# A nanobody for the DUF1488 domain-containing protein of Bosea vaviloviae

The starting design is a nanobody of 120 residues that lies across an exposed patch of strands, loops and one helix on the DUF1488 domain-containing protein from Bosea vaviloviae. Residues are numbered sequentially along each chain, not by an antibody scheme.

Target sequence: MALNFPNPVRSFDAGRSCVSFWGSDASLEITFQIEMDALRKLGSGINDSQAQVLDVFDRNRDTILKAAANAYARHRASYHRLTPADF

Starting binder: QVQLVETGGGLVQAGGSLRLSCAASGNGFSILMMGWFRQAPGKQRELVAAIVNDGELHYADSVKGRFTISRDNTKGSVYLQMNSLKPEDTAVYYCAAFVTQPGRLPAFYWGRGTQVTVSS

Computed backbone of the complex, before any changes:
């Protein structure tokens, strides 16, 4: 069984200042949220506009998904928060 | 807590149409994504169609051009119009919502599923 990301869906959560997405491990959905500070580390010059935040996410998707997979490998929980330390 | 109830499944001949409805109940929820997944026997559950909170739409390649997802924001309901149905579309269809609420971790909520059977 392996975590995979079969679709590109992600959602900006303004109330928590993060981008939410999920992966699949067999029949389980594993939820991830990447903090704004982590996104700022990945993309310079980002402000808080939703469009710029999602653009940084999309341009760094491979890196973000790798960090998500590493977090899940370390601790097989249904929810993971990705911080700057994960990059 | 959000509860999701699907209606509209059934038996239909190939080339036919069905419309699935999903009613969400609960107070004060913020939906990050709402949509439809399906699972055929012996297969993994797959995303069919989704509406993201910014209005972005996603469809599985296998249903593009045949299925249309829509949402009534005032009711918190989603609909899946399924046209030109094929036997390969036979599955249990689940309404799903990816939800955030104050004081709770974001999570998926799932309906119980509704059977769609497409006969040749």

All three CDRs of the binder take part, with help from the framework. In CDR3, F98 and F108 rest on the target's W22, T100 hydrogen-bonds to the target's D13 and R16, and L105 and P106 lie against the target's Y79. In CDR2, N53 hydrogen-bonds to the target's S11 and F12, while E56 forms a salt bridge with the target's R10. In CDR1, L32 and M33 cover the target's D13 and W22. Framework R45 pairs with the target's E29.

Structures and binding outcomes here are all calculated, not measured, and would need experiments to confirm them. Each variant is compared with the template, meaning the best design so far.

## 1. F98K

The binder's F98, in CDR3, sits against the target's S20, W22 and T31. The replacement puts a long, positively charged side chain there. F98K, applied to this binder, is predicted to yield a much looser binder of the target, so the template stays as it is. The model finds no reliable placement for K98. A likely reason is that a charged group is a poor substitute for an aromatic ring beside W22.

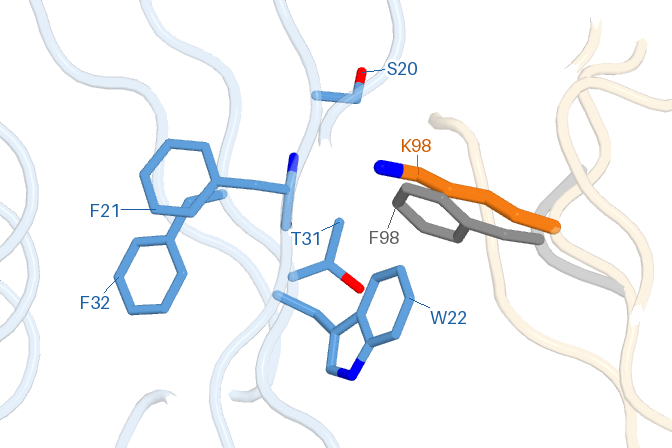
Close-up of F98K laid onto the earlier design's pose, with the old side chain in gray, the new one in orange and the target's S20, F21, W22, T31 and F32 in blue. Here and below, any dashes link polar atoms that lie close in one sampled model; only those that persist from model to model count as bonds in the text.

## 2. T100D and F108Y

Two CDR3 positions change together. The binder's T100 hydrogen-bonds to the target's D13 and R16, and F108 packs against W22 and E29. The predicted binding call for T100D with F108Y is a large loss, and the template is kept. Neither new side chain settles into a trustworthy position. D100 would bring a negative charge toward the target's acidic D13, which probably hurts, but the pair cannot show how much each replacement contributes.

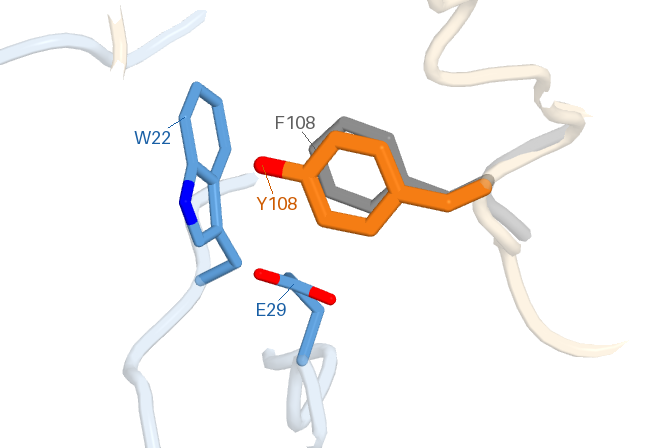
Close-up of F108Y laid onto the earlier design's pose, with the target's W22 and E29.

## 3. P106R and A107L

The binder's P106 lies against the target's T31, Q33 and Y79, while its neighbor A107 has no steady contact with the target. This variant enlarges both and adds a charge at 106. It is modelled as a far weaker binder than the template, which carries on unchanged. No dependable pose emerges for either residue. Bulk and charge where a compact nonpolar residue had been may be the problem, though the two replacements are not separated.

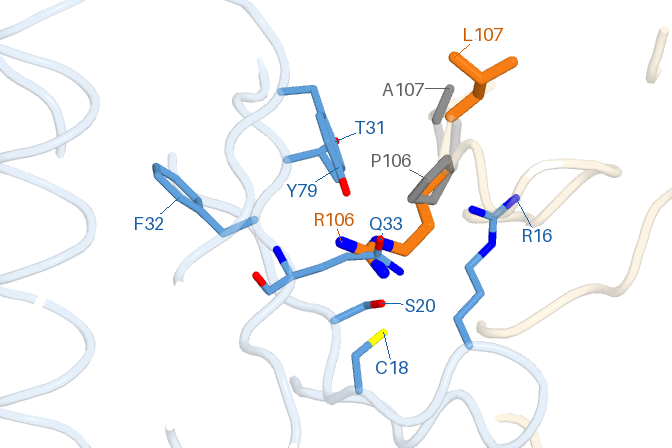
Close-up of P106R and A107L laid onto the earlier design's pose, with the target's R16, C18, S20, T31, F32, Q33 and Y79.

## 4. D54E

The binder's D54, in CDR2, is only marginally in touch with the target's Q50 and L54. Glutamate keeps the negative charge and lengthens the side chain. D54E is expected to leave the binder less sticky toward the target, and the template does not change. The position of E54 is not resolved with confidence, so there are no contacts to explain the result. With charge conserved, the added length is the obvious suspect.

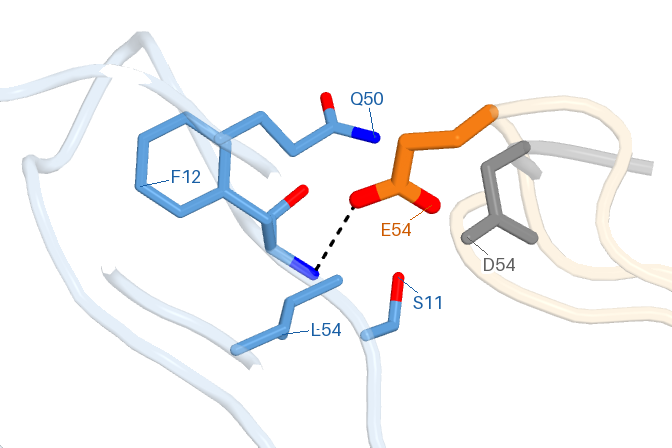
Close-up of D54E, with the target's S11, F12, Q50 and L54.

## 5. T100S

Back at position 100 of CDR3, the binder's T100 still hydrogen-bonds to the target's D13 and R16. Serine keeps the hydroxyl and drops a methyl group. Basically, T100S is predicted to push binding upward, and it becomes part of the template. S100 holds both hydrogen bonds, even as L32 and N53 elsewhere in the binder lose theirs to the target's S11. The smaller side chain may simply fit this spot more easily.

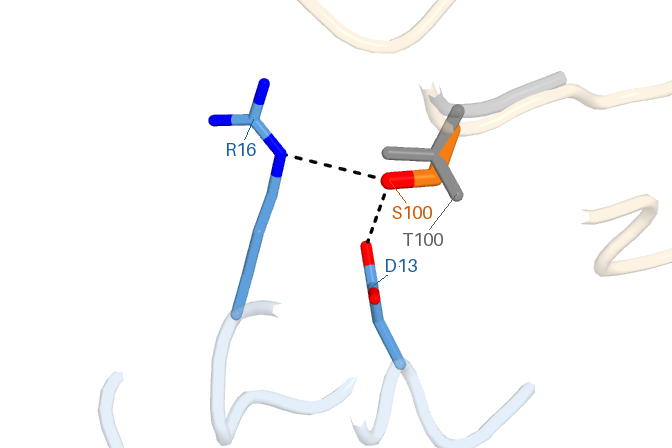
Close-up of T100S, with the target's D13 and R16.

## 6. D54G and F108S

One replacement strips the side chain from the binder's D54, which grazes the target's Q50 and L54. The other swaps F108, packed on the target's W22 and E29, for a small polar residue. Here D54G with F108S is predicted to lower binding sharply, and the template is retained. Neither residue is placed reliably. Losing the aromatic surface against W22 is a plausible cause, but D54G changes at the same time and may share the blame.

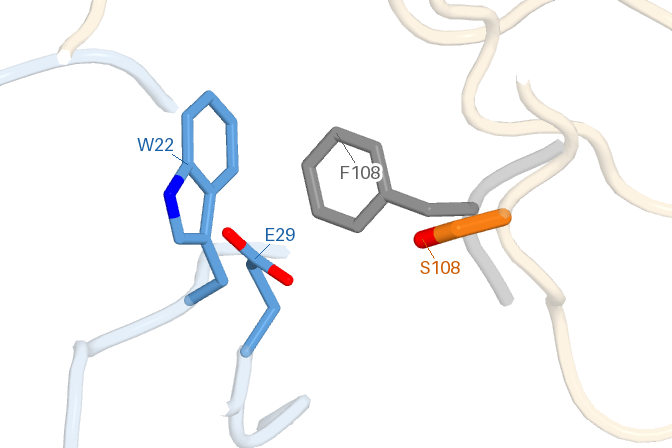
Close-up of F108S laid onto the earlier design's pose, with the target's W22 and E29.

## 7. R104F

The binder's R104, in CDR3, reaches the target's R16 through a backbone hydrogen bond. Phenylalanine removes the charge and adds a ring. R104F, applied to this binder, is predicted to yield a binder equivalent to the template, so it is not carried forward. F104 makes the same backbone bond to R16, although F98 loses its packing on the target's W22. Because the bond does not come from the side chain, a large change there can plausibly be tolerated.

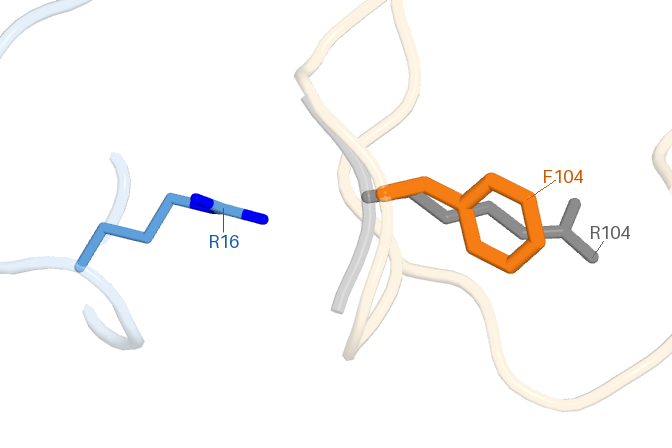
Close-up of R104F, with the target's R16.

## 8. D54E

This replacement returns on a template that now carries S100. The binder's D54 still has only a loose association with the target's Q50 and L54. The predicted binding call for D54E against the target is a loss, and the template keeps its aspartate. This time E54 is placed, and it looks busy: its side chain hydrogen-bonds to S11 and to the backbone of F12, and it packs on S11 and L54 of the target. L32 also regains its backbone bond to S11. These contacts do not explain the poorer result, and they show that a longer list of contacts need not mean better predicted binding.

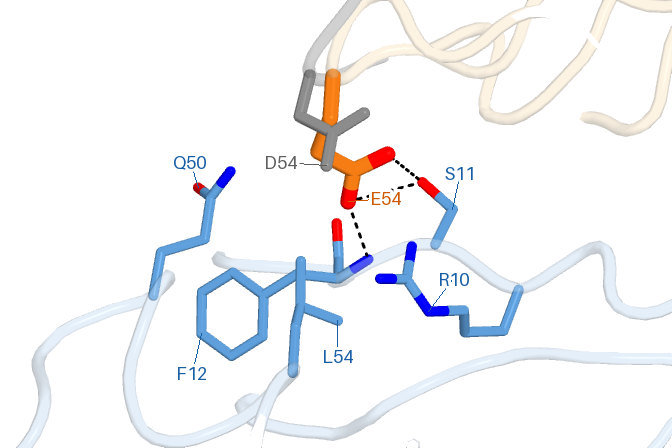
Close-up of D54E, with the target's R10, S11, F12, Q50 and L54.

## 9. L105P

The binder's L105 packs on the target's Y79 from CDR3. Proline is also nonpolar but more compact. The L105P variant is modelled as a stronger binder than the template, and it is carried forward. P105 stays on Y79, while L32 and N53 recover their hydrogen bonds to the target's S11. In exchange, S100 lets go of R16 and P106 gives up its packing on T31. A small nonpolar residue appears to be enough beside the aromatic Y79.

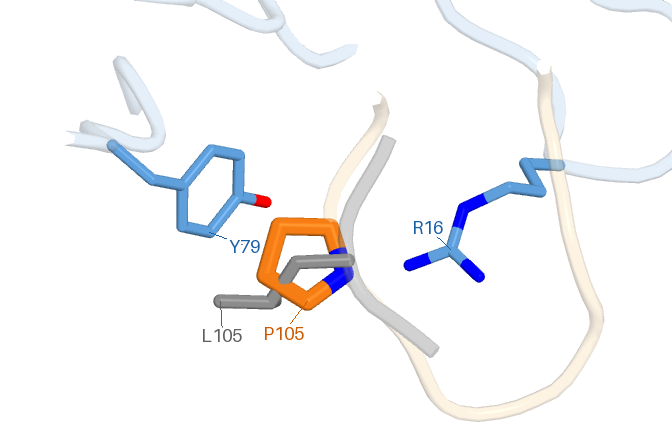
Close-up of L105P, with the target's R16 and Y79.

## 10. P106L and F108W

In the current template the binder's P106 packs on the target's Q33 and Y79 and hydrogen-bonds to T31 through its backbone. F108 remains on W22 and E29. Both replacements stay nonpolar or aromatic but are larger. Together they are predicted to make the binder far less sticky toward the target, and the template stands. No credible pose is found for L106 or W108. Since hydrophobic character is largely preserved, size is the likelier difficulty, at one position or both.

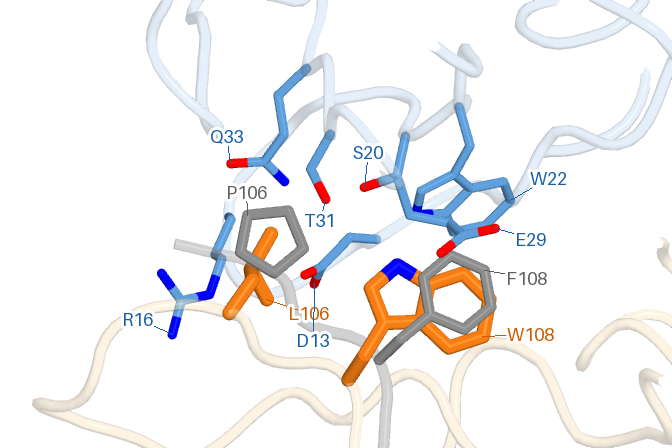
Close-up of P106L and F108W, with the target's D13, R16, S20, W22, E29, T31 and Q33.

## 11. E56R and R104G

The binder's E56, in CDR2, forms a salt bridge with the target's R10, and R104 bonds to R16 through its backbone. One replacement reverses a charge; the other removes a side chain. Basically, the pair is predicted to push binding upward, and both enter the template. R56 now sits near R10 with the same charge, which would normally be unfavorable, while G104 keeps the backbone bond to R16. H58 gains packing on the target's N7, and N53 loses its bond to S11. The contacts do not account for the gain, and the pair alone does not say which replacement earns it.

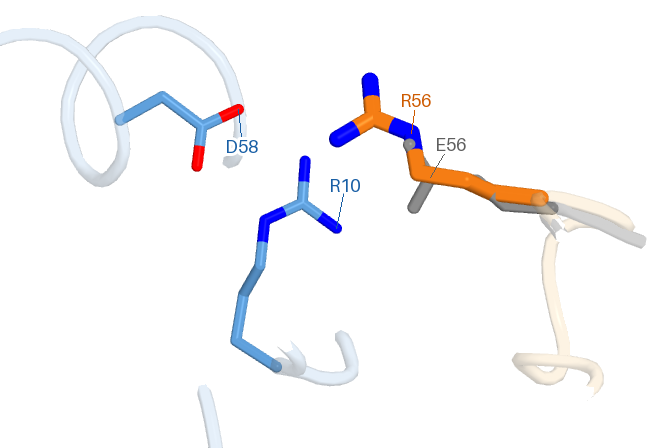
Close-up of E56R, with the target's R10 and D58.

## 12. R56E

This variant restores glutamate at the binder's position 56, where arginine faces the target's like-charged R10, and leaves G104 in place. Here R56E is predicted to keep binding steady, so the template retains R56. E56 recovers the salt bridge with R10, D54 gains a hydrogen bond to the target's Q50, and H58 loses its packing on N7. With G104 present, either charge at 56 gives about the same result, which suggests that R104G accounts for the previous gain.

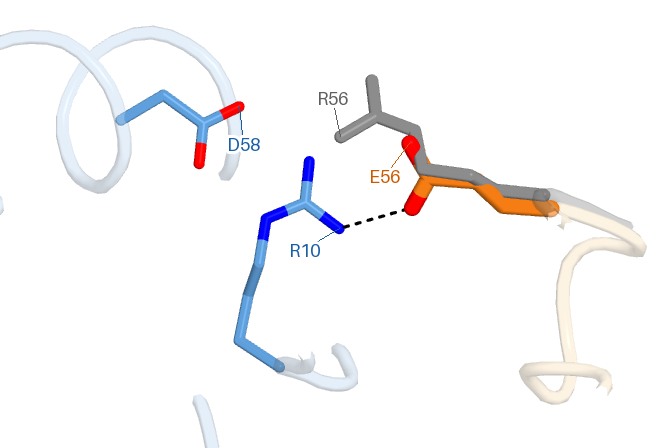
Close-up of R56E, with the target's R10 and D58.

## 13. N53R and Q101Y

The binder's N53 uses its side chain to hydrogen-bond to the backbone of the target's F12, and Q101 uses its own backbone to bond to R16. Both residues become larger. N53R with Q101Y is predicted to yield a much looser binder of the target, and the template remains. Both direct bonds survive, but L32 loses its packing on S11 and D13, and S100 trades its bond to D13 for one to R16. The added bulk may disturb these neighbors, though its source could be either residue.

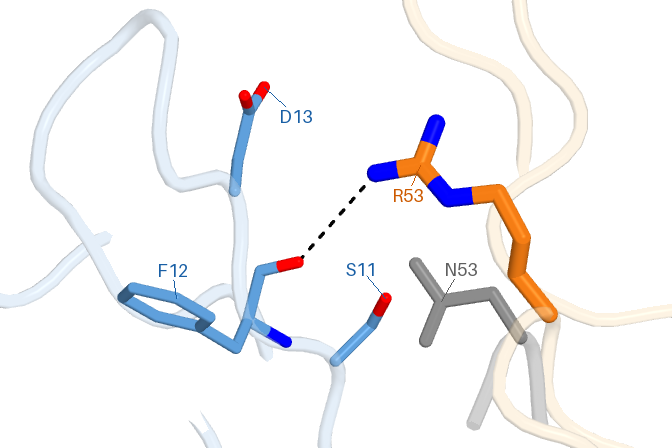
Close-up of N53R, with the target's S11, F12 and D13.

## 14. V52L and G104R

The binder's V52, in CDR2, packs on the target's S11, and G104 bonds to R16 through its backbone. The first side chain grows slightly, and the second returns to the original arginine. The predicted binding call for V52L with G104R is a loss, and neither is kept. L52 shifts its packing from S11 to V9, while R104 still makes the backbone bond. The larger side chain at 52 may fit less well, but the return of arginine at 104 could equally be responsible.

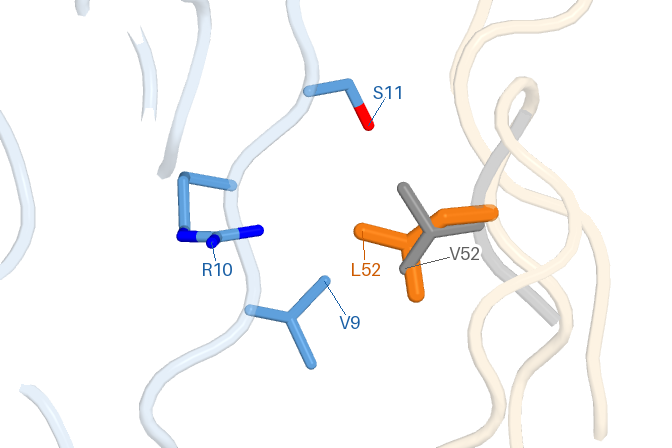
Close-up of V52L, with the target's V9, R10 and S11.

## 15. D54N and R56E

In this template the binder's D54 forms a salt bridge with the target's R10, beside the like-charged R56. The variant neutralizes 54 and puts glutamate back at 56. It is modelled as a stronger binder than the template, and both replacements are carried forward. E56 takes over the salt bridge with R10, leaving N54 just brushing Q50 and L54. R56E made no difference on this same template, so the gain probably depends on D54N, perhaps because a neutral side chain suits the spot once E56 serves R10.

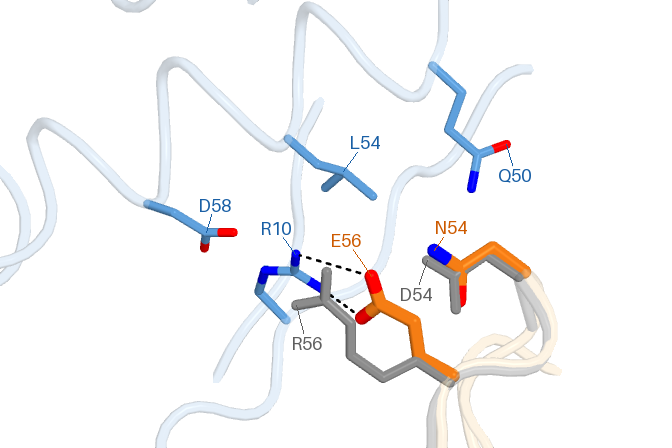
Close-up of R56E and D54N, with the target's R10, Q50, L54 and D58.

## 16. F98Y and F108Y

The binder's F98 packs on the target's S20, F21, W22 and T31, and F108 on W22 and E29. Each replacement keeps the ring and adds a hydroxyl. The double variant is predicted to be far less sticky toward the target, and the template keeps both phenylalanines. The model cannot position either tyrosine with confidence. A polar group added to a closely packed aromatic surface is a reasonable explanation, shared between two positions that are not tested apart.

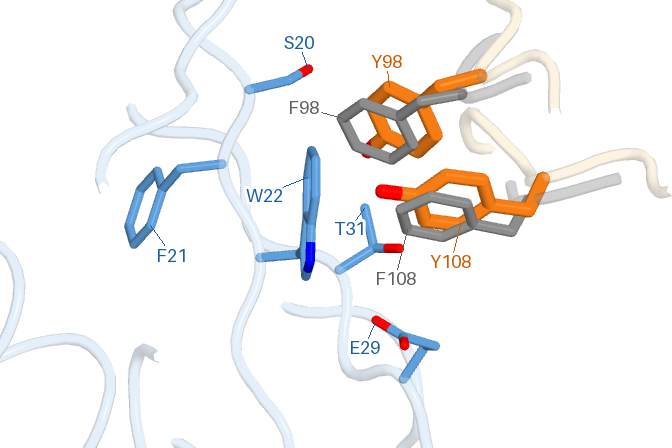
Close-up of F98Y and F108Y, with the target's S20, F21, W22, E29 and T31.

## 17. S100T

The binder's S100 now hydrogen-bonds to the target's D13 alone. Threonine, the original residue, restores the methyl group. Basically, S100T is predicted to push binding downward, and serine stays in the template. T100 keeps the bond to D13, so the listed contacts show no difference. The result mirrors T100S, and the extra methyl is the natural suspect.

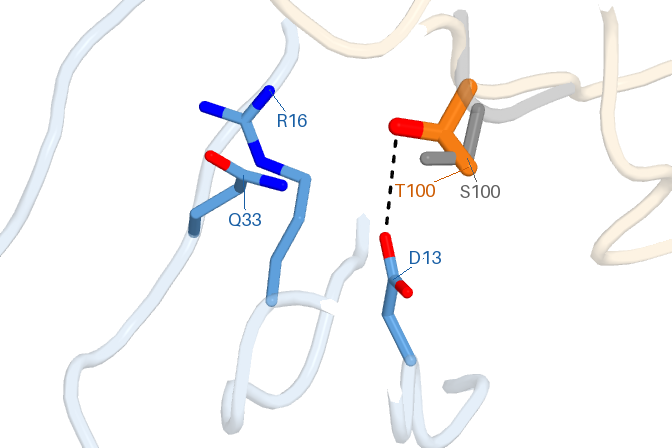
Close-up of S100T, with the target's D13, R16 and Q33.

## 18. N54L

The binder's N54 lies at the margin, near the target's Q50 and L54. Leucine is of similar size but nonpolar. Here N54L is predicted to lower binding by a wide margin, and the template keeps asparagine. L54 of the binder packs on Q50, and N53 gains a hydrogen bond to the target's S11, yet neither compensates. A greasy side chain against a polar glutamine is probably a poor match.

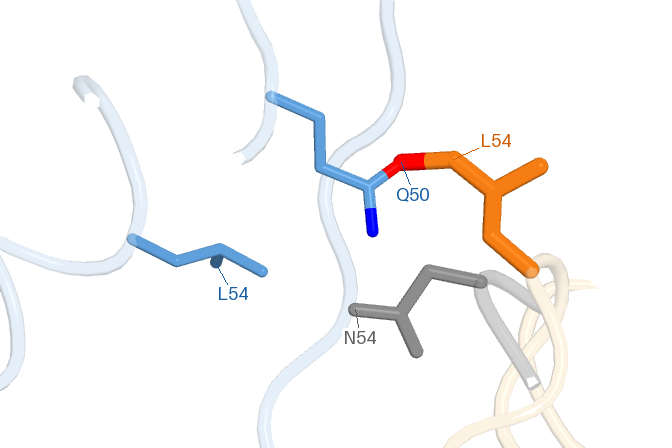
Close-up of N54L, with the target's Q50 and L54.

## The final design

The best design overall is the template left by D54N with R56E. It differs from the start by D54N, T100S, R104G and L105P, with E56 back to its original identity, and is predicted to bind far better than the start.

Final binder: QVQLVETGGGLVQAGGSLRLSCAASGNGFSILMMGWFRQAPGKQRELVAAIVNNGELHYADSVKGRFTISRDNTKGSVYLQMNSLKPEDTAVYYCAAFVSQPGGPPAFYWGRGTQVTVSS

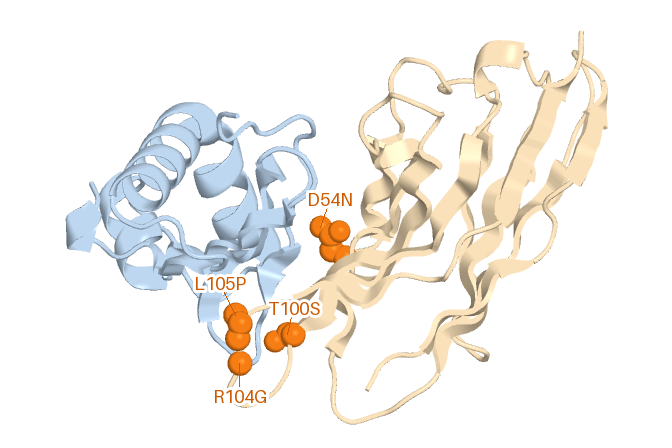
The whole final complex, with the target in pale blue, the binder in pale orange and the side chains that differ from the start as orange spheres.

## What this target wants from a binder

The predictions favor an aromatic center. The binder's F98 and F108 cover the target's W22, and phenylalanine is the best residue tried at both. Lysine at 98 fails badly by itself; tyrosine at 98, and every replacement at 108, was tested only in combination, so those warnings are softer. Beside them, the target's Y79 favors compact nonpolar residues: proline improves on leucine at 105, and P106 is best left alone, although its replacements were also paired with others.

Around this center, small and polar works well. Position 100 favors serine over threonine, with a hydrogen bond to the target's D13. Position 104 needs only its backbone to reach R16, and glycine looks best there. Position 54 favors asparagine; glutamate and leucine both do worse, even when they add contacts. N53, V52 and Q101 are sensible to keep, on less certain evidence.

Charge deserves a lighter touch. E56 pairs with the target's R10, but arginine there scored about equally in one template, so that salt bridge should not be counted on for much. R45, which pairs with the target's E29, was never varied. What to avoid, above all, is charge or extra bulk in the aromatic center, and judging a replacement by its number of contacts alone.